Client: My target is acyl carrier protein from Pseudomonadota, and my binder is an antibody Fv.

Target: MSESTLETIREIMIDVFDLDDDFELTADTSADDIDEWDSLSHIRLVVAVERQFGIKFKNSEIEGLKNVGELVSVIDGKLG

Starting design: VH: EVQLQQSGTVLARPGTSVKMSCKASGYTETIYLMHWVKQRPGQGLEWIGSINLRNGETNYKQKFKGKAKLTAVTSASTAYMEVNSLTNEDSAVYYCTRVKPVSGRDYWGQGTLVTVSA VL: DIQMTQTTSSLSASLGDRVTIGCRASQDILNILNWYQQKPDGAVRLLIYYGSKLQSGVPSRFSGSGSGTHFSLTISNLEQEDIGTYFCHQDKSDLLTFGSGTKLEIK

Co-folded model of the target and the binder:
């Protein structure tokens, strides 16, 4: 799991969810930990990540993700 | 510091092709998508397409399919655009850009002026 | 394609004025809207991203507002250096689109 990918995801989430600049993100963080993370903002997060990294997610790749760590792993796999 | 350096001004005749370049420096892995934008004199910005610098995958606005061809040399962090069958309508400034992702900042090349005249 | 509309093509204002430039999207863009300034020499820079967030290094007299399909850029206390053309831009779809631009001139 890439630390630079996690930090980039943190910056994206701060912007998408309008969180404080000092928000701490760990691989164990899930949607339940963030009130601002709902079905609409989830779509915004996915779009932002796709644009940031130049990747496209399949629904099967993002459905059932338990936490940010799994998201980072999918991203890193697509980046090679 | 990230910079996008574009190739110089082109004077071309109708019916020919031009290939222009955009070299990224200061990054290797954080610029995955490079976009190309056209601006005719006195007019707005028109998106042409994008290329993924990591895998070469392209995406084009419909009107530019077959007219513009985007390629890249990943090891040199350089994107290229070739515009074929030039007409006066192709006279424009062409920008390469990493438009703003949600995190980070935008970067724009200085533009390549292409003038097509008989 | 998502159409971006700026109905005002040019605007003339005085130093110190407050001006507002509008932009409409043909469908919901989830606030993935940027405002760019193009200086007369052709240089382009980002001012506002995600509808309302100020890019680092941009003066606070620039602000963005709106959501969904209606967005505005406001410049308060207009300065000479603010002359140029202002473009809205959506990055929600793979097919990026820009508004036609609003040229700002200082009387």
């Amino acid at each position: 799991m890439s630390e630079s990918t996690l930090e980039t995801i943190r910056e994206i989430m701060i912007d998408v969810f309008d969180l404080d600049d000092d928000f701490e993100l760990t691989a164990d963080t899930s949607a339940d930990d963030i009130d601002e993370w709902d079905s609409l903002s989830h779509i915004r997060l996915v779009v932002a990540v796709e644009r940031q990294f130049g990747i496209k997610f399949k629904n099967s790749e993002i459905e059932g993700l338990k936490n940010v760590g799994e998201l980072v792993s999918v991203i890193d796999g697509k980046l090679g | 510091e990230v910079q996008l350096q574009q190739s110089g001004t082109v004077l071309a005749r109708p019916g020919t092709s031009v290939k222009m370049s955009c070299k990224a420096s200061g990054y290797t892995e954080t610029i995955y998508l490079m976009h190309w934008v056209k601006q005719r004199p006195g007019q707005g910005l028109e998106w042409i397409g994008s290329i993924n610098l990591r895998n070469g995958e392209t995406n084009y606005k419909q009107k530019f399919k077959g007219k513009a061809k985007l390629t890249a040399v990943t090891s040199a962090s350089t994107a290229y655009m070739e515009v074929n069958s030039l007409t006066n309508e192709d006279s424009a400034v062409y920008y390469c850009t990493r438009v703003k992702p949600v995190s980070g900042r935008d970067y724009w090349g200085q533009g390549t002026l292409v003038t097509v005249s008989a | 394609d998502i159409q971006m509309t700026q109905t005002t093509s040019s605007l003339s204002a005085s130093l110190g004025d407050r001006v507002t430039i509008g932009c409409r999207a043909s469908q919901d863009i989830l606030n993935i809207l940027n405002w760019y300034q193009q200086k007369p020499d052709g240089a382009v820079r980002l001012l506002i991203y995600y509808g309302s967030k100020l890019q680092s290094g941009v003066p606070s007299r620039f602000s963005g507002s709106g959501s969904g399909t209606h967005f505005s850029l406001t410049i308060s206390n207009l300065e000479q250096e603010d002359i140029g053309t202002y473009f809205c831009h959506q990055d929600k779809s793979d097919l990026l689109t820009f508004g036609s631009g609003t040229k700002l001139e200082i009387k």

Where is the site?

Consultant: On a mostly helical surface, where target I12, V47 and F53 lie among charged residues like D15 and R51. Numbering is sequential along each chain, not by an antibody scheme. Every structure and effect here is computed, not measured.

Client: I'm tempted to skip the first step, heavy-chain R98Y with light-chain I32P. Would I miss a better binder?

Consultant: No, predicted binding declines. Light-chain I32 originally rests against target V47, while heavy-chain R98 has no consistent contact. The variant cannot be placed reliably, so the cause is unclear.

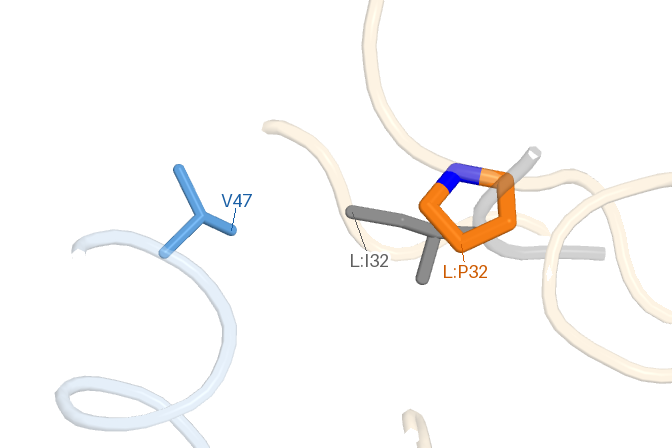
Light-chain I32P beside target V47, with the old side chain gray, the new orange and the target blue. In every panel, a dashed line is a polar contact in that particular model; a bond that most other predictions lack is treated as absent in the text.

Client: Is heavy-chain V102R with S103W stronger or weaker than the start?

Consultant: Weaker, by prediction. Heavy-chain V102 sits against target I12, D15 and A48, and S103 skims the surface. Two bulky replacements may crowd that space, though their placement is uncertain.

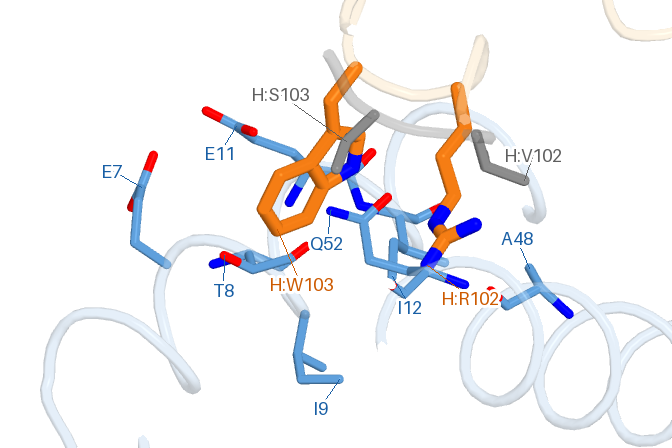
Heavy-chain V102R and S103W, laid onto the earlier pose near target E11, I12, A48 and Q52.

Client: Were the binder to carry heavy-chain K100G, how would it fare?

Consultant: Better, as modelled, making this the working design. Neither residue steadily touches the target, but heavy-chain R105 gains a salt bridge to target E11, while light-chain L30 loses its packing against target R44. Glycine may let the loop settle differently.

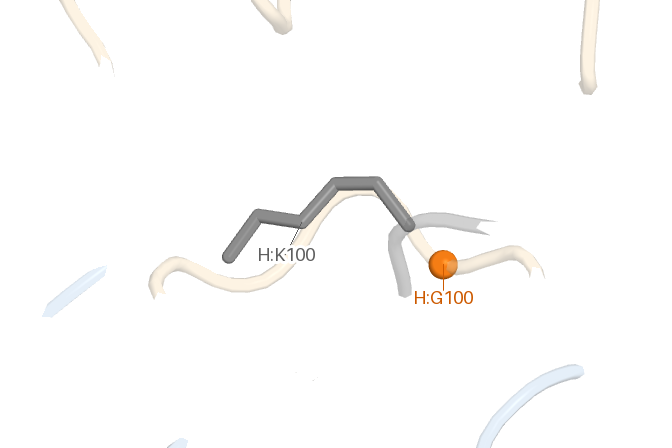
Heavy-chain K100G, with the old binder laid onto the new pose and no target residue close enough to draw.

Client: Would dropping light-chain D91S with K92F cost me a better binder?

Consultant: Yes, predicted binding improves, so both join the working design. F92 keeps the backbone hydrogen bond to target R51 and adds packing against V47. That nonpolar contact may outweigh the salt bridges to R51 lost from light-chain positions 91 and 94, but neither change is isolated.

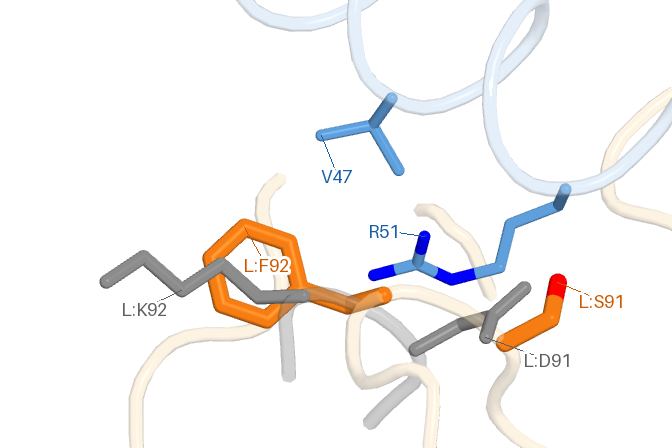
Light-chain D91S and K92F beside target V47 and R51.

Client: Which describes light-chain D94S, stronger or weaker?

Consultant: Neither; predicted binding is about equal, so D94 stays. Serine gives up the salt bridge to target K56, and heavy-chain E29 nears the like-charged target E11. The bridge seems dispensable.

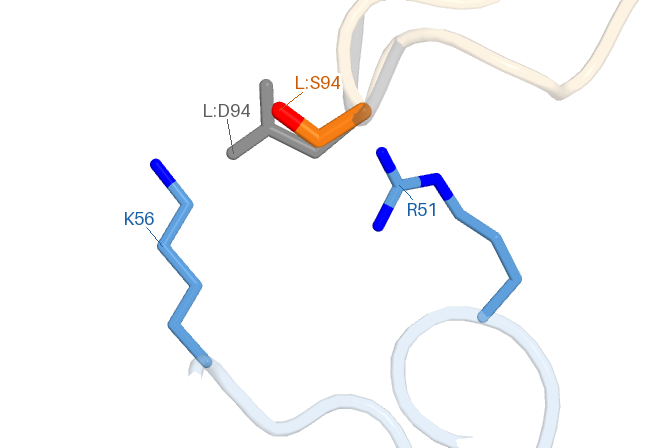
Light-chain D94S beside target R51 and K56.

Client: How would heavy-chain N52I with P101V fare?

Consultant: Far better, by prediction, and both carry forward. I52 trades hydrogen bonds to the backbone of target F53 and G54 for packing against G54 and L79. V101 keeps proline's contacts with target A48 and R51, adding packing and a backbone hydrogen bond to Q52; unlike proline, valine has a backbone NH to offer. Heavy-chain Y32 also gains target S4 and T5, and heavy-chain L33 gains target F53. A closer fit plausibly offsets the hydrogen bonds lost elsewhere, though the credit cannot be divided.

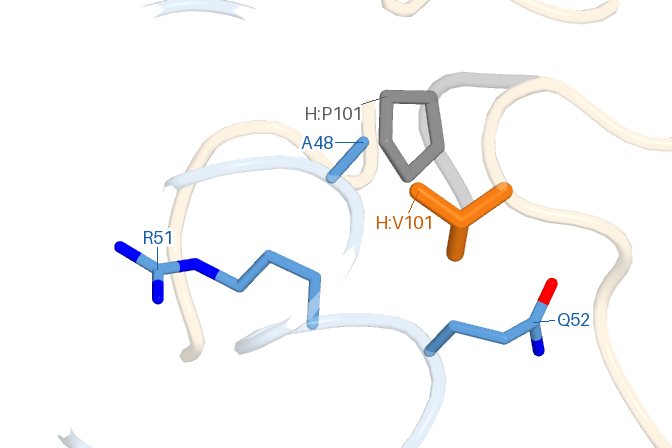
Heavy-chain P101V beside target A48, R51 and Q52.

Client: I'm tempted to drop heavy-chain V102M with light-chain Y49K. Would I miss anything?

Consultant: No, predicted binding falls sharply. Methionine keeps target A48 but exchanges I12 and D15 for V16, and lysine loses tyrosine's hydrogen bond to target D15. An opposite charge nearby does not guarantee a salt bridge.

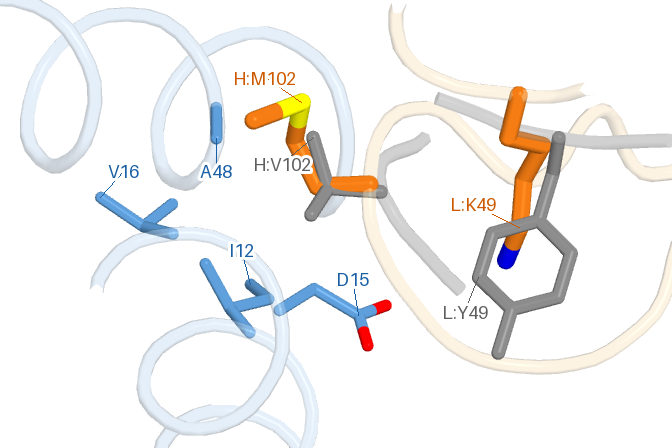
Heavy-chain V102M and light-chain Y49K beside target I12, D15, V16 and A48.

Client: Is heavy-chain V101Y stronger or weaker than the working design?

Consultant: Much weaker, as computed. Tyrosine bonds to target R51's backbone but loses the packing against A48 and the hydrogen bond to Q52. Heavy-chain Y32 also loses target S4 and T5, suggesting the ring is too large to fit without disturbing its neighbours.

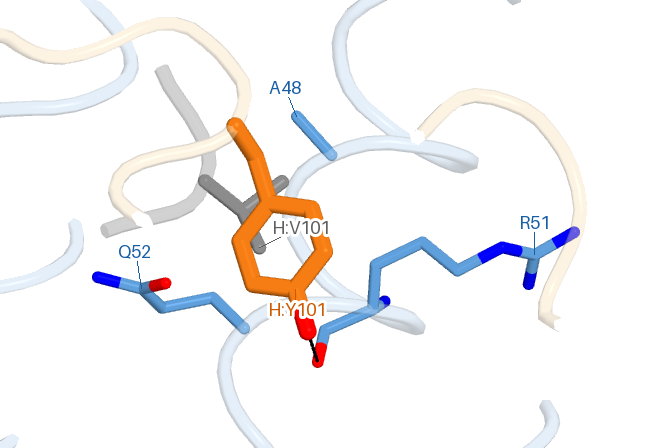
Heavy-chain V101Y beside target A48, R51 and Q52.

Client: Were the next step light-chain S91K with F92Y, how would it fare?

Consultant: The prediction is far worse. Tyrosine keeps phenylalanine's contacts with target V47 and R51, and position 91 still only grazes R51. Heavy-chain R105 loses its salt bridge to target E7, but the local contacts don't explain the drop.

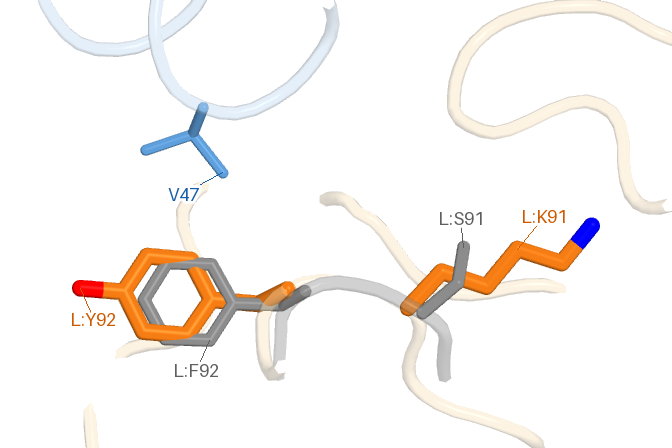
Light-chain S91K and F92Y with target V47.

Client: Would omitting heavy-chain V99G with R105P mean missing a better binder?

Consultant: No, expected binding is far poorer, with no dependable arrangement on the target. In the working design, V99's backbone bonds to target Q52, and R105 pairs with target E7 and E11. Proline removes that charge, and either change could reshape the loop.

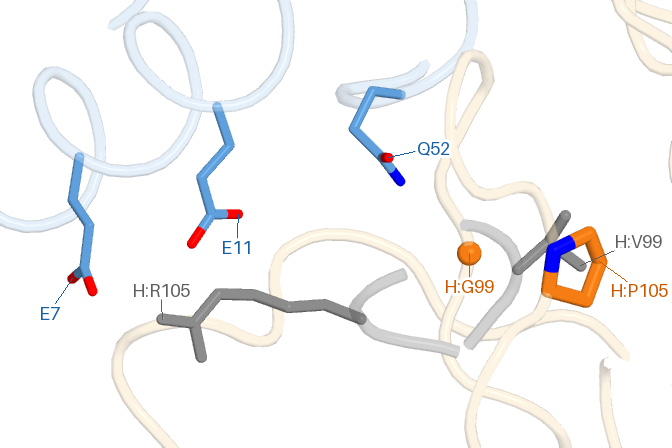
Heavy-chain V99G and R105P, laid onto the earlier pose near target E7, E11 and Q52.

Client: And heavy-chain R105F with light-chain F92L: stronger or weaker?

Consultant: Much weaker, by prediction. Leucine preserves the contacts with target V47 and R51, whereas F105 loses arginine's salt bridges and finds no steady partner. The missing charge is the likelier cause, though this pair cannot establish that.

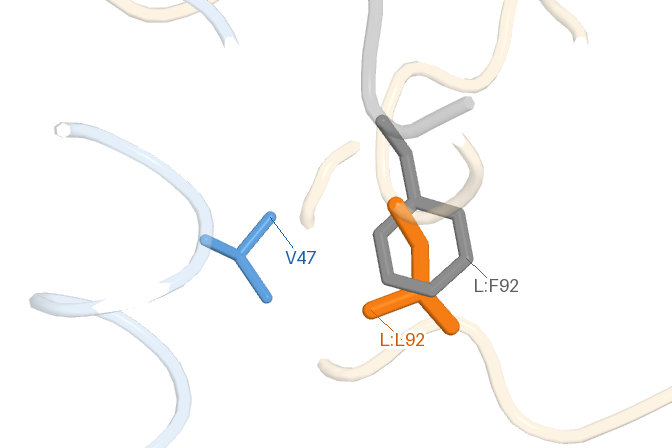
Light-chain F92L beside target V47.

Client: How would the binder fare with heavy-chain L33T?

Consultant: Far worse, as modelled. Leucine lies against target F53 and G54; threonine only brushes R51 and G54. The binder shifts, and heavy-chain Y32 loses target S4 and T5. Leucine's longer nonpolar reach probably steadies this edge.

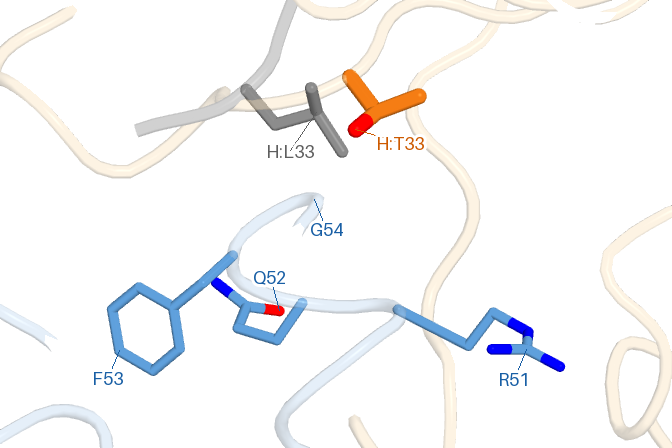
Heavy-chain L33T beside target R51, Q52, F53 and G54.

Client: If I drop light-chain L30Y with S93V, do I lose a better binder?

Consultant: No, predicted binding declines steeply. Tyrosine packs against target L40 and I43 instead of R44, which its backbone now bonds to, while position 93 stays marginal. Heavy-chain V101 loses its bond to target Q52, and heavy-chain V102 leaves target I12, so the new rim contacts may come at the centre's expense.

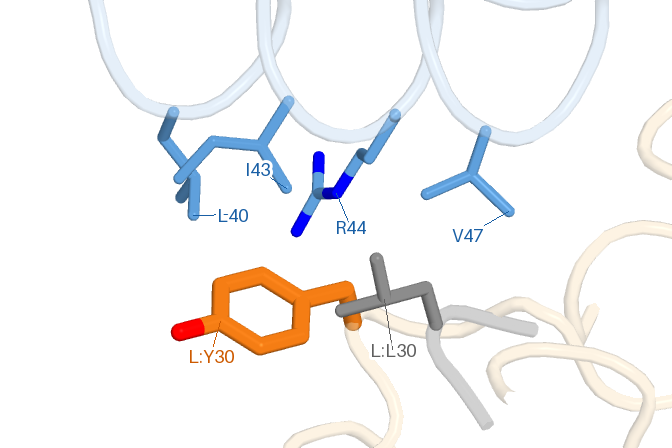
Light-chain L30Y beside target L40, I43, R44 and V47.

Client: Does heavy-chain I52F with light-chain S93M make a stronger binder or a weaker one?

Consultant: A far weaker one is predicted, without a trustworthy placement. Phenylalanine may not fit where isoleucine meets target G54 and L79, but methionine could also interfere near target R51.

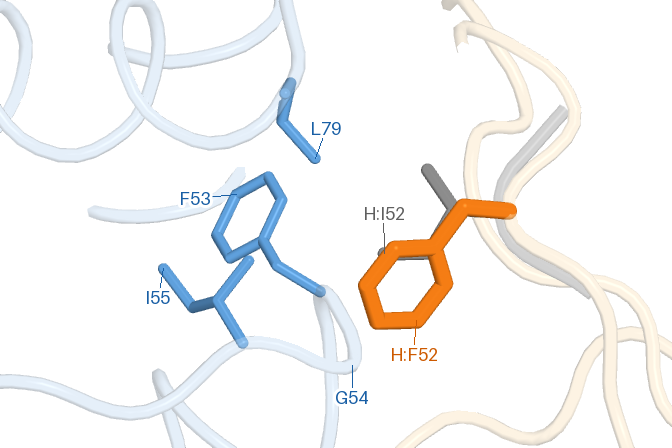
Heavy-chain I52F, laid onto the earlier pose near target F53, G54, I55 and L79.

Client: Were it to carry heavy-chain V101A with R105W, how would it fare?

Consultant: Worse, by prediction. Alanine scarcely reaches target R51 and Q52. Tryptophan lies along target E7, T8 and E11 but cannot form salt bridges. Either loss could matter.

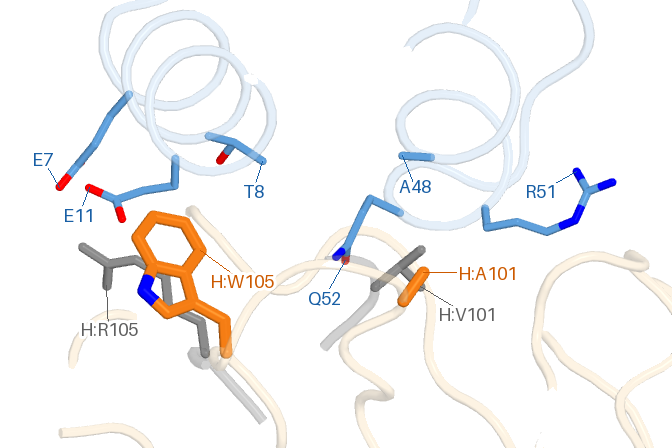
Heavy-chain V101A and R105W beside target E7, T8, E11, A48, R51 and Q52.

Client: Which design comes out best?

Consultant: The one with heavy-chain N52I, K100G and P101V plus light-chain D91S and K92F, predicted to bind far better than the start.

Final design: VH: EVQLQQSGTVLARPGTSVKMSCKASGYTETIYLMHWVKQRPGQGLEWIGSIILRNGETNYKQKFKGKAKLTAVTSASTAYMEVNSLTNEDSAVYYCTRVGVVSGRDYWGQGTLVTVSA VL: DIQMTQTTSSLSASLGDRVTIGCRASQDILNILNWYQQKPDGAVRLLIYYGSKLQSGVPSRFSGSGSGTHFSLTISNLEQEDIGTYFCHQSFSDLLTFGSGTKLEIK

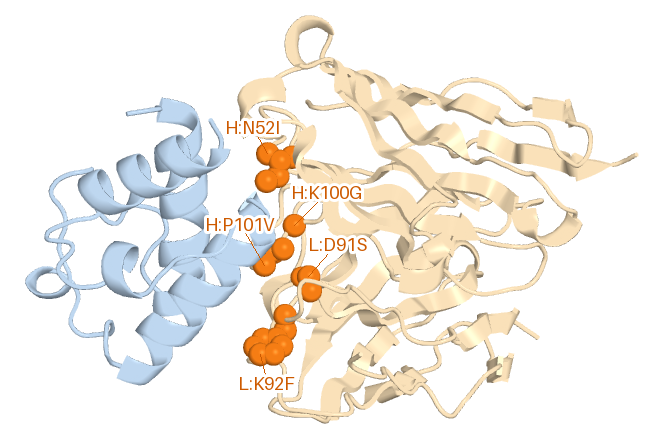
The final complex, with the target pale blue, the binder pale orange and side chains that differ from the start as orange spheres.

Client: So what does this target want?

Consultant: The predictions favor medium-sized nonpolar side chains on the heavy chain: V101 and V102 against target I12, A48 and Q52, and L33 and I52 against target F53, G54 and L79. They also favor glycine at heavy-chain 100, with heavy-chain Y32 reaching target S4 and T5.

Around that core, they favor positive heavy-chain R105 beside target E7 and E11, light-chain Y49 hydrogen bonding to target D15, and light-chain F92 over target V47, though those preferences rest on paired changes. The salt bridge to target K56 looks optional.

They disfavor a large ring at heavy-chain 101 and a short polar residue at heavy-chain 33. Less certainly, they count against enlarging heavy-chain 52 or 102, shrinking 101, or removing the charge at 105.